Q: The target is the BolA-like protein from Plasmodium: MSVQKVIEEKLSSALKPTFLELVDKSCGCGTAFDAVIVSSDFDSKRLLDRHRMVNDVIKNELPNIHAFSMKCHTPTEFDKLKGSQP

The starting antibody Fv, with heavy (HC) and light (LC) chains each numbered sequentially, is: VH: EVQLVESGGGLVQPGRSLRLSCTASGFDFEDQDMSWVRQAPGKGLEWVAEIFISGDSAHTEYAESVKGRFTISRDDSKSIVYLQMNSLRTEDTALYYCTRVEEIEDDDGINGSEKMDVWGKGTTVTVSS VL: DIQMTQSPSSVSASVGDRVTITCRASQSVGNYLNWYQQKPGKAPKLLIYAASTLESGVPSRFSGSGSGTDFTLTISSLQPEDFASYFCQQWGEGGITFGGGTKVEME

A: All structures and binding outcomes here are predictions, with no experiments behind them.

Q: The first candidate has tyrosine in place of HC Phe52, glutamate in place of HC Asn111 and aspartate in place of LC Trp91. The originals touch, respectively, target Ser44 to Arg46, His51 and Met70, and Leu48 and Arg52. Tighter, looser or the same binding?

A: Looser than the start, by prediction. No reliable bound arrangement emerges, and no single mutation can be blamed.

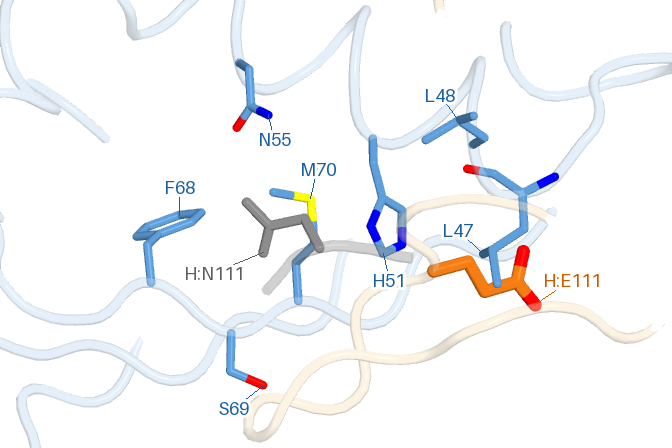
Glutamate (orange) in place of HC Asn111 (gray), overlaid on the earlier pose near target His51, Asn55 and Met70 (blue). Throughout, dashed lines are the polar contacts of just the one model drawn; the text goes by what most predictions agree on, which may be fewer bonds.

Q: Next come leucine in place of HC Phe52, alanine in place of HC Gly55 and alanine in place of LC Gly92. The phenylalanine lies along target Ser44 to Arg46, the HC glycine's backbone hydrogen-bonds to target Glu77, and the LC glycine grazes target Arg52. Does this at least match the start?

A: No, it is predicted to fall short. Its placement is too uncertain for contacts to explain why.

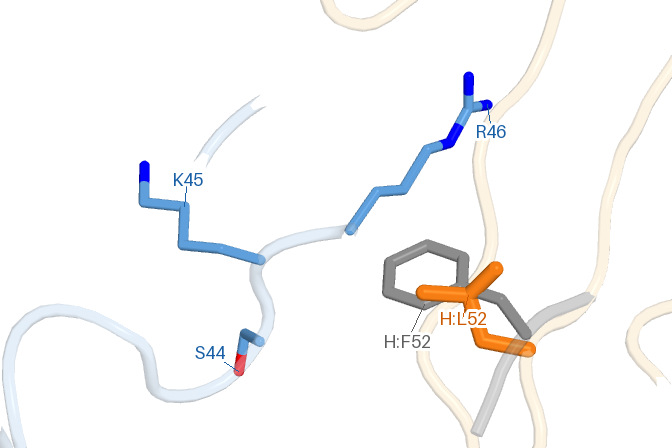
Leucine in place of HC Phe52, overlaid on the earlier pose beside target Ser44, Lys45 and Arg46.

Q: Take tryptophan in place of HC Ser54, leucine in place of HC Gly112 and asparagine in place of LC Tyr32. The serine hydrogen-bonds to target Ser44 and Arg50, the glycine's backbone to target His51, and the tyrosine touches target Leu48 and Arg52. Weaker or stronger?

A: Weaker, the prediction says, with no dependable pose. Enlarging two small residues may cause crowding, but their effects aren't isolated.

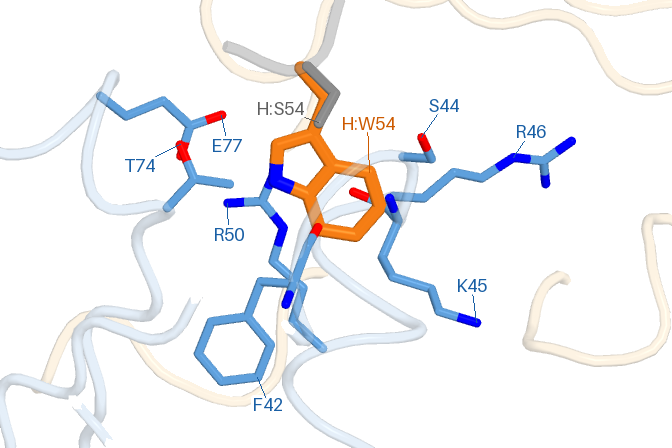
Tryptophan in place of HC Ser54, overlaid on the earlier pose near target Ser44, Arg50 and Glu77.

Q: What is the verdict on serine in place of HC Asp108, a CDR-H3 residue with no lasting target contact?

A: About the same predicted binding. Serine makes no stable contact either, and the start remains the current lead.

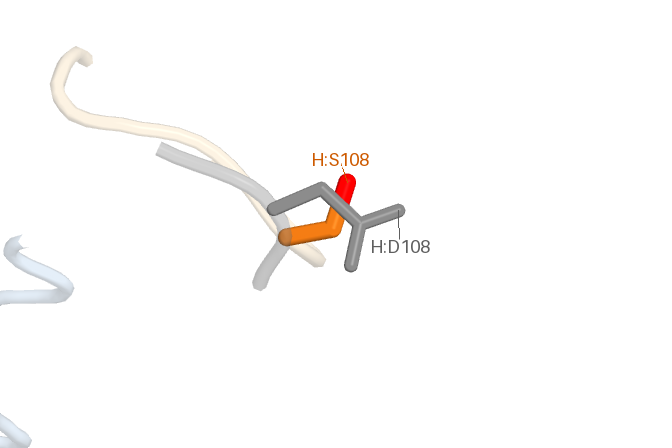
Serine in place of HC Asp108, with no target residue close enough to draw.

Q: I need something at least as good as the current lead. Does proline in place of HC Ser54, the CDR-H2 partner of target Ser44 and Arg50, clear that bar?

A: No, it is computed to fall short, without a convincing pose. Proline lacks both a hydroxyl and a backbone NH, and its rigid ring may distort the loop.

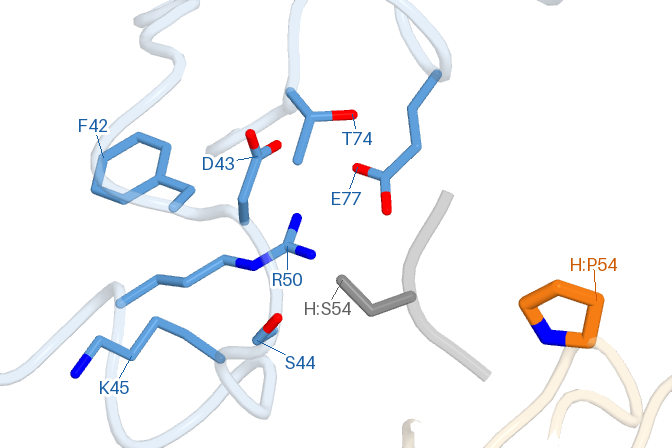
Proline in place of HC Ser54, overlaid on the earlier pose near target Ser44 and Arg50.

Q: Within CDR-H3, consider tyrosine in place of HC Glu103, asparagine in place of HC Asp107 and alanine in place of HC Gly112. The glutamate touches target Leu47, the aspartate brushes target Lys25 and Ser69, and the glycine's backbone bonds to target His51. Weaker or stronger?

A: Far stronger, as modelled, and this becomes the current lead. The tyrosine covers target Leu47, Leu48 and His51, the alanine rests against that histidine, and the asparagine has no steady partner. HC Asp108 now touches target Ala67 and pairs backbones with target Phe68, while HC Gly109 replaces HC Asn111 in bonding to target His51. HC Glu105 loses its salt bridge to target Lys71. A ring plausibly suits the leucines better than a carboxylate, though the gain belongs to the whole set.

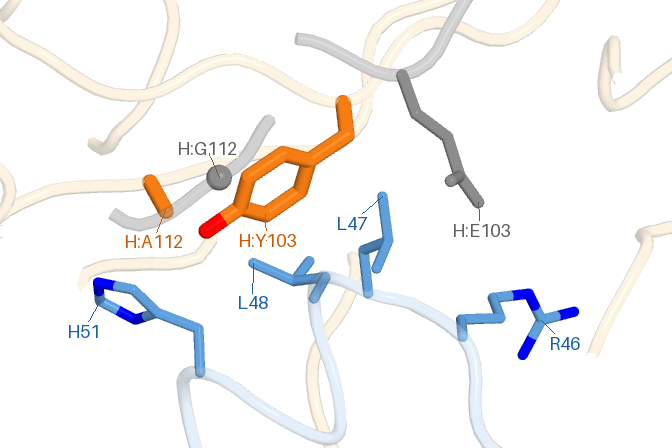
Tyrosine in place of HC Glu103 and alanine in place of HC Gly112, with target Leu47, Leu48 and His51.

Q: Now put asparagine in place of HC Tyr103, the ring covering target Leu47, Leu48 and His51. Tighter, looser or the same?

A: Looser, by prediction. Asparagine reaches only target Leu47, and the loop loses contacts with target Ala67. This suggests that a broad hydrophobic surface here helps seat CDR-H3.

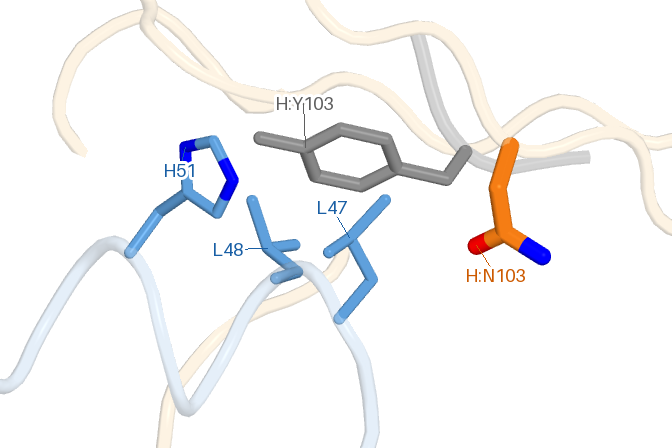
Asparagine in place of HC Tyr103, with target Leu47, Leu48 and His51.

Q: HC Ala112 rests against target His51. Does glutamate in place of that alanine keep up with the current lead?

A: No, its predicted binding is weaker. Glutamate touches target Leu48 and hydrogen-bonds to target His51 and Asn55, but HC Gly109 loses its bond to the histidine. Partly burying a charge may cost more than the new bonds repay.

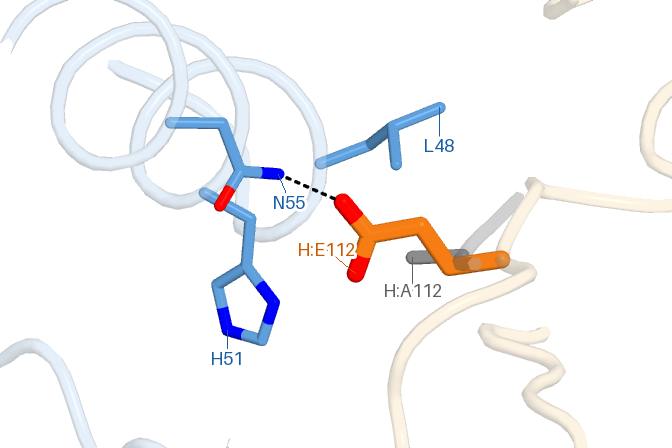
Glutamate in place of HC Ala112, with target Leu48, His51 and Asn55.

Q: In CDR-L3, LC Trp91 touches target Leu48, and its backbone bonds to target Arg52. Would aspartate in place of LC Trp91, alone this time, bind more weakly or more strongly?

A: More strongly, the model indicates, so it carries forward. Aspartate still touches target Leu48, while LC Tyr32 and the HC Ile110 backbone gain hydrogen bonds to target His51. Removing bulk may let neighbouring loops settle. The first candidate included this mutation too, but with different companions and the original CDR-H3.

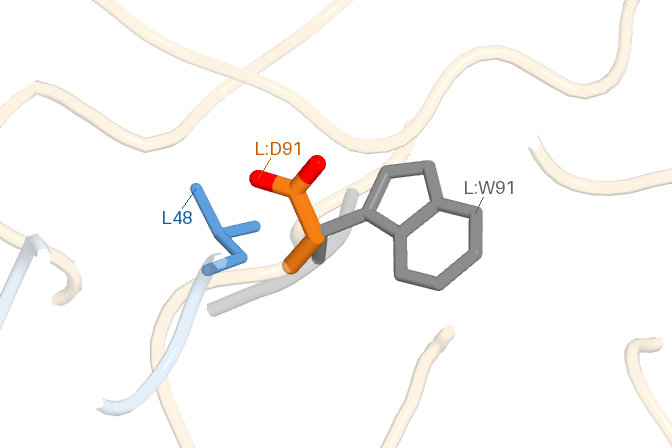
Aspartate in place of LC Trp91, beside target Leu48.

Q: HC Glu114 lies against target Arg46 and Leu48, forming a salt bridge with the arginine. Your verdict on tyrosine in place of HC Glu114?

A: Looser, as computed. Tyrosine keeps the packing and hydrogen-bonds to the backbone of target Leu47 and Leu48, but that apparently cannot replace the charge pairing.

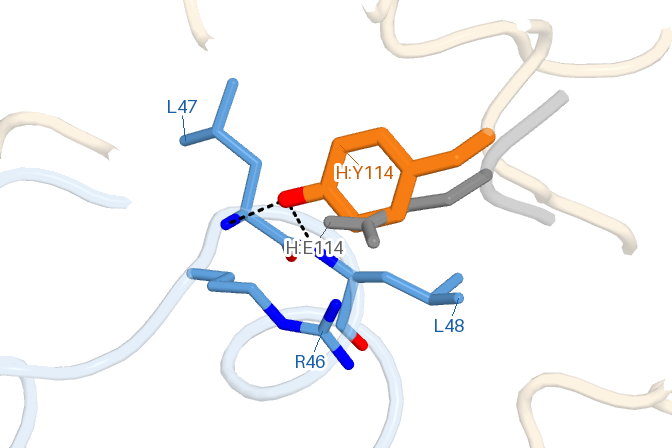
Tyrosine in place of HC Glu114, with target Arg46, Leu47 and Leu48.

Q: HC Asp108 now touches target His66 and Ala67 and pairs backbones with target Phe68. In this setting, does serine in place of HC Asp108 clear the bar?

A: Yes, it is predicted to surpass it, and becomes the current lead. Serine keeps the backbone bond and sheds the packing, while HC Ile110 gains contact with target Leu62. A small, neutral side chain may ease the loop's fit along the target strand. Earlier, this position had no steady contact, which could explain why the mutation made little difference then.

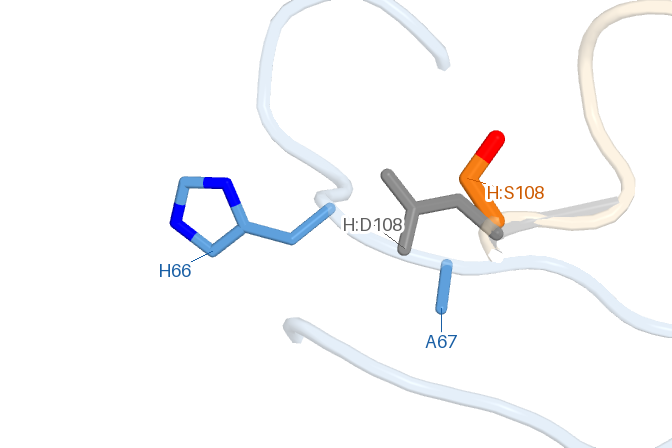
Serine in place of HC Asp108, near target His66 and Ala67.

Q: Would asparagine in place of HC Phe52, whose ring lies along target Ser44, Lys45 and Arg46, weaken or strengthen binding?

A: Weaken it greatly, by prediction. The antibody shifts, asparagine meets target Leu47 instead, and HC Ser54 loses its bonds to target Ser44 and Arg50. The ring probably holds CDR-H2 in register against this target loop.

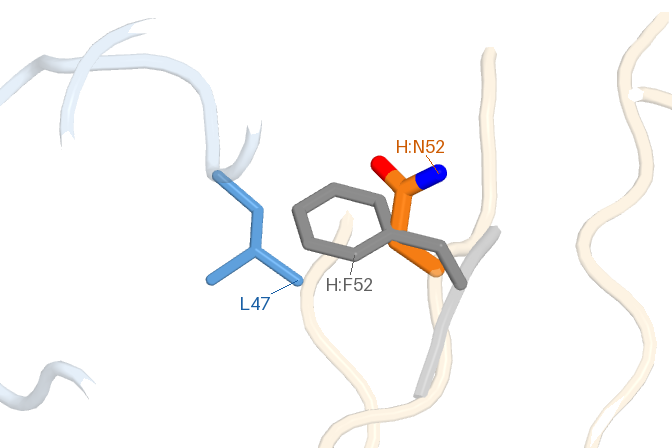
Asparagine in place of HC Phe52 near target Leu47, with the old binder overlaid on the new pose.

Q: And asparagine in place of HC Ser54, which bonds to target Arg50 and the target Ser44 backbone: tighter, looser or the same?

A: About the same in the model, so serine stays. Asparagine bonds to the target Lys45 backbone instead, and HC Gly55 loses its bond to target Glu77. One polar arrangement seems able to substitute for another.

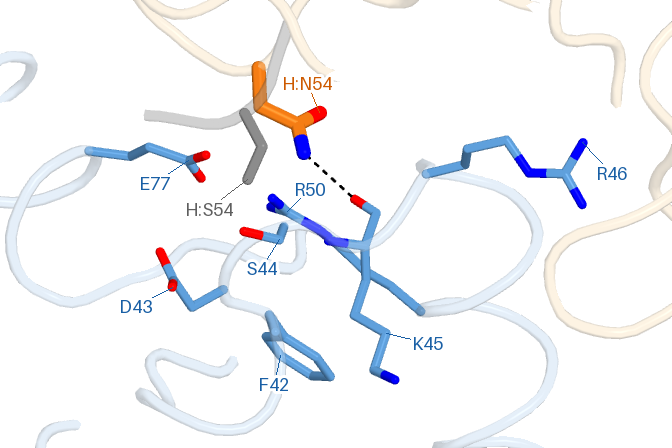
Asparagine in place of HC Ser54, with target Ser44, Lys45, Arg50 and Glu77.

Q: HC Glu50 forms a salt bridge with target Arg46. Is alanine in place of HC Glu50 at least as good as the current lead?

A: Yes, it is expected to roughly match it, though it isn't carried forward. Alanine has no stable contact, HC Phe52 loses some packing, and HC Ser54 trades target Ser44 for target Glu77. The bridge may be dispensable because HC Glu61 and HC Glu114 also pair with that arginine.

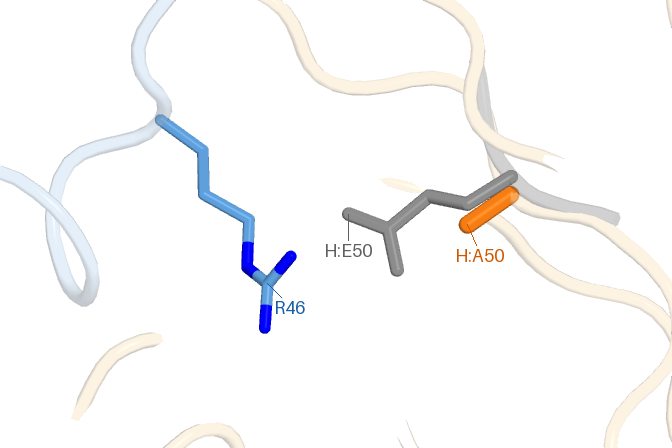
Alanine in place of HC Glu50, near target Arg46.

Q: HC Tyr103 currently sits on target Leu47 and Leu48. Is phenylalanine in place of that tyrosine weaker or stronger?

A: Probably neither; the predictions are roughly equal, and tyrosine stays. Phenylalanine covers the same leucines and target His51, suggesting that the ring matters more than the hydroxyl.

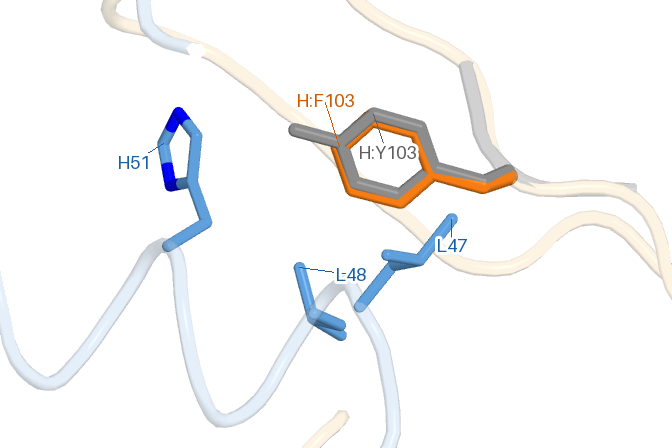
Phenylalanine in place of HC Tyr103, with target Leu47, Leu48 and His51.

Q: Give a verdict on valine in place of HC Ser108, which pairs backbones with target Phe68.

A: Looser, by prediction. Valine keeps that bond and touches target Ala67, but HC Ile110 loses target Leu62. Aspartate shows the same trade, so packing here may keep the isoleucine from seating fully.

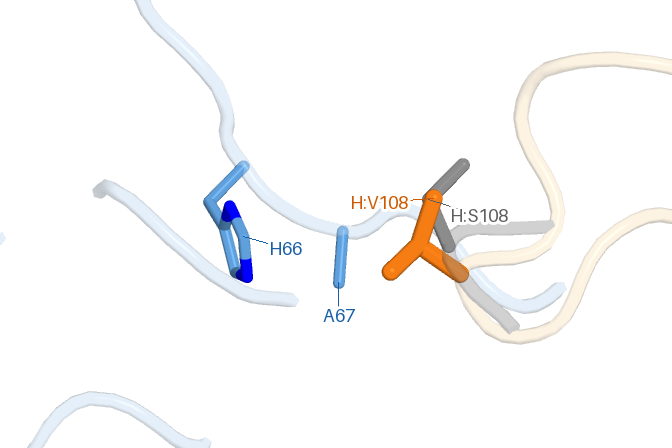
Valine in place of HC Ser108, near target His66 and Ala67.

Q: Another candidate has threonine in place of each of HC Ile110, HC Ala112 and LC Gly95. The isoleucine nestles among target Leu62, Ile65, Ala67 and Phe68, its backbone bonding to target His51 and Asn55. The alanine touches target His51, and the glycine skims target Arg46. Does it meet the bar?

A: No, it is predicted to fall far short. HC Thr110 retains only target Leu62, HC Thr112 bonds to target Arg52, and LC Thr95 has no steady partner. LC Asp91 gains a salt bridge to target Arg52, while HC Glu61 loses its own to target Arg46. Lost hydrophobic packing is a plausible cause, but it isn't isolated.

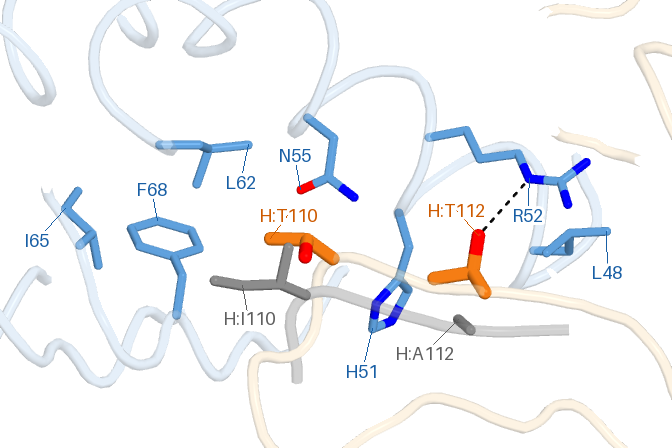
Threonine in place of HC Ile110 and HC Ala112, with target His51, Arg52, Leu62, Ile65 and Phe68.

Q: Consider asparagine in place of HC Phe52, tryptophan in place of HC Glu114 and phenylalanine in place of LC Tyr32. The old phenylalanine lines target Ser44 to Arg46, and the glutamate pairs with target Arg46. The tyrosine touches target Leu48 and Arg52 and bonds to target His51. Weaker or stronger?

A: Far weaker, as modelled, with a shifted pose. HC Asn52 meets target Leu47, HC Trp114 lies on target Leu47 and Leu48 without a salt bridge, and LC Phe32 keeps only target Arg52. The asparagine alone gives a large predicted loss, so the others' effects remain unclear.

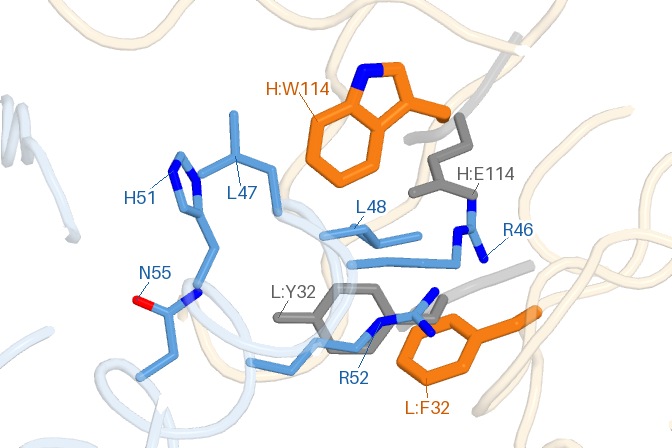
Tryptophan in place of HC Glu114 and phenylalanine in place of LC Tyr32, with target Arg46, Leu47, Leu48 and Arg52.

Q: Which candidate ranks best overall?

A: The one carrying HC Tyr103, HC Asn107, HC Ser108, HC Ala112 and LC Asp91. It is predicted to bind far better than the start, with a confidently modelled interface: VH: EVQLVESGGGLVQPGRSLRLSCTASGFDFEDQDMSWVRQAPGKGLEWVAEIFISGDSAHTEYAESVKGRFTISRDDSKSIVYLQMNSLRTEDTALYYCTRVEYIEDNSGINASEKMDVWGKGTTVTVSS VL: DIQMTQSPSSVSASVGDRVTITCRASQSVGNYLNWYQQKPGKAPKLLIYAASTLESGVPSRFSGSGSGTDFTLTISSLQPEDFASYFCQQDGEGGITFGGGTKVEME

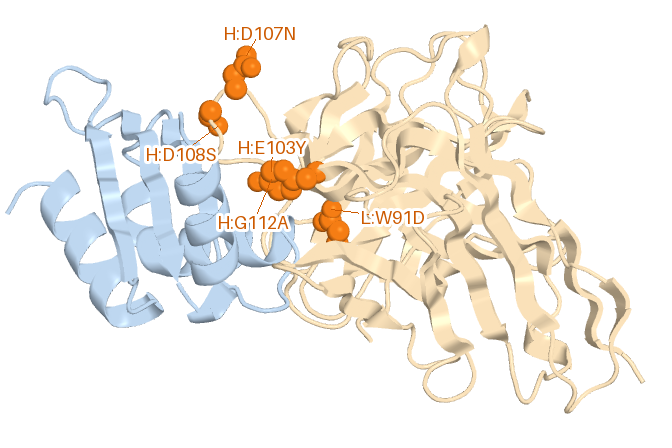
The final complex, with the target pale blue, the binder pale orange and side chains that differ from the start as orange spheres.

Q: What does this target want from a binder?

A: The predictions favor aromatic rings at HC 52, against target Ser44 to Arg46, and at HC 103, over target Leu47 and Leu48. They favor glutamate at HC 114 for target Arg46, and aspartate over tryptophan at LC 91 in the remodelled interface. Small residues, serine at HC 108 and alanine at HC 112, appear to let CDR-H3 lie close to target Phe68 and His51, with HC Ile110 filling the hydrophobic patch around target Leu62 and Ile65. HC 50 tolerates alanine, and HC 54 tolerates asparagine.

They disfavor asparagine in place of either ring, proline at HC 54, valine at HC 108, glutamate at HC 112 and tyrosine at HC 114. New contacts seem a poor bargain when they cost a useful charge pair or disturb the loop's fit.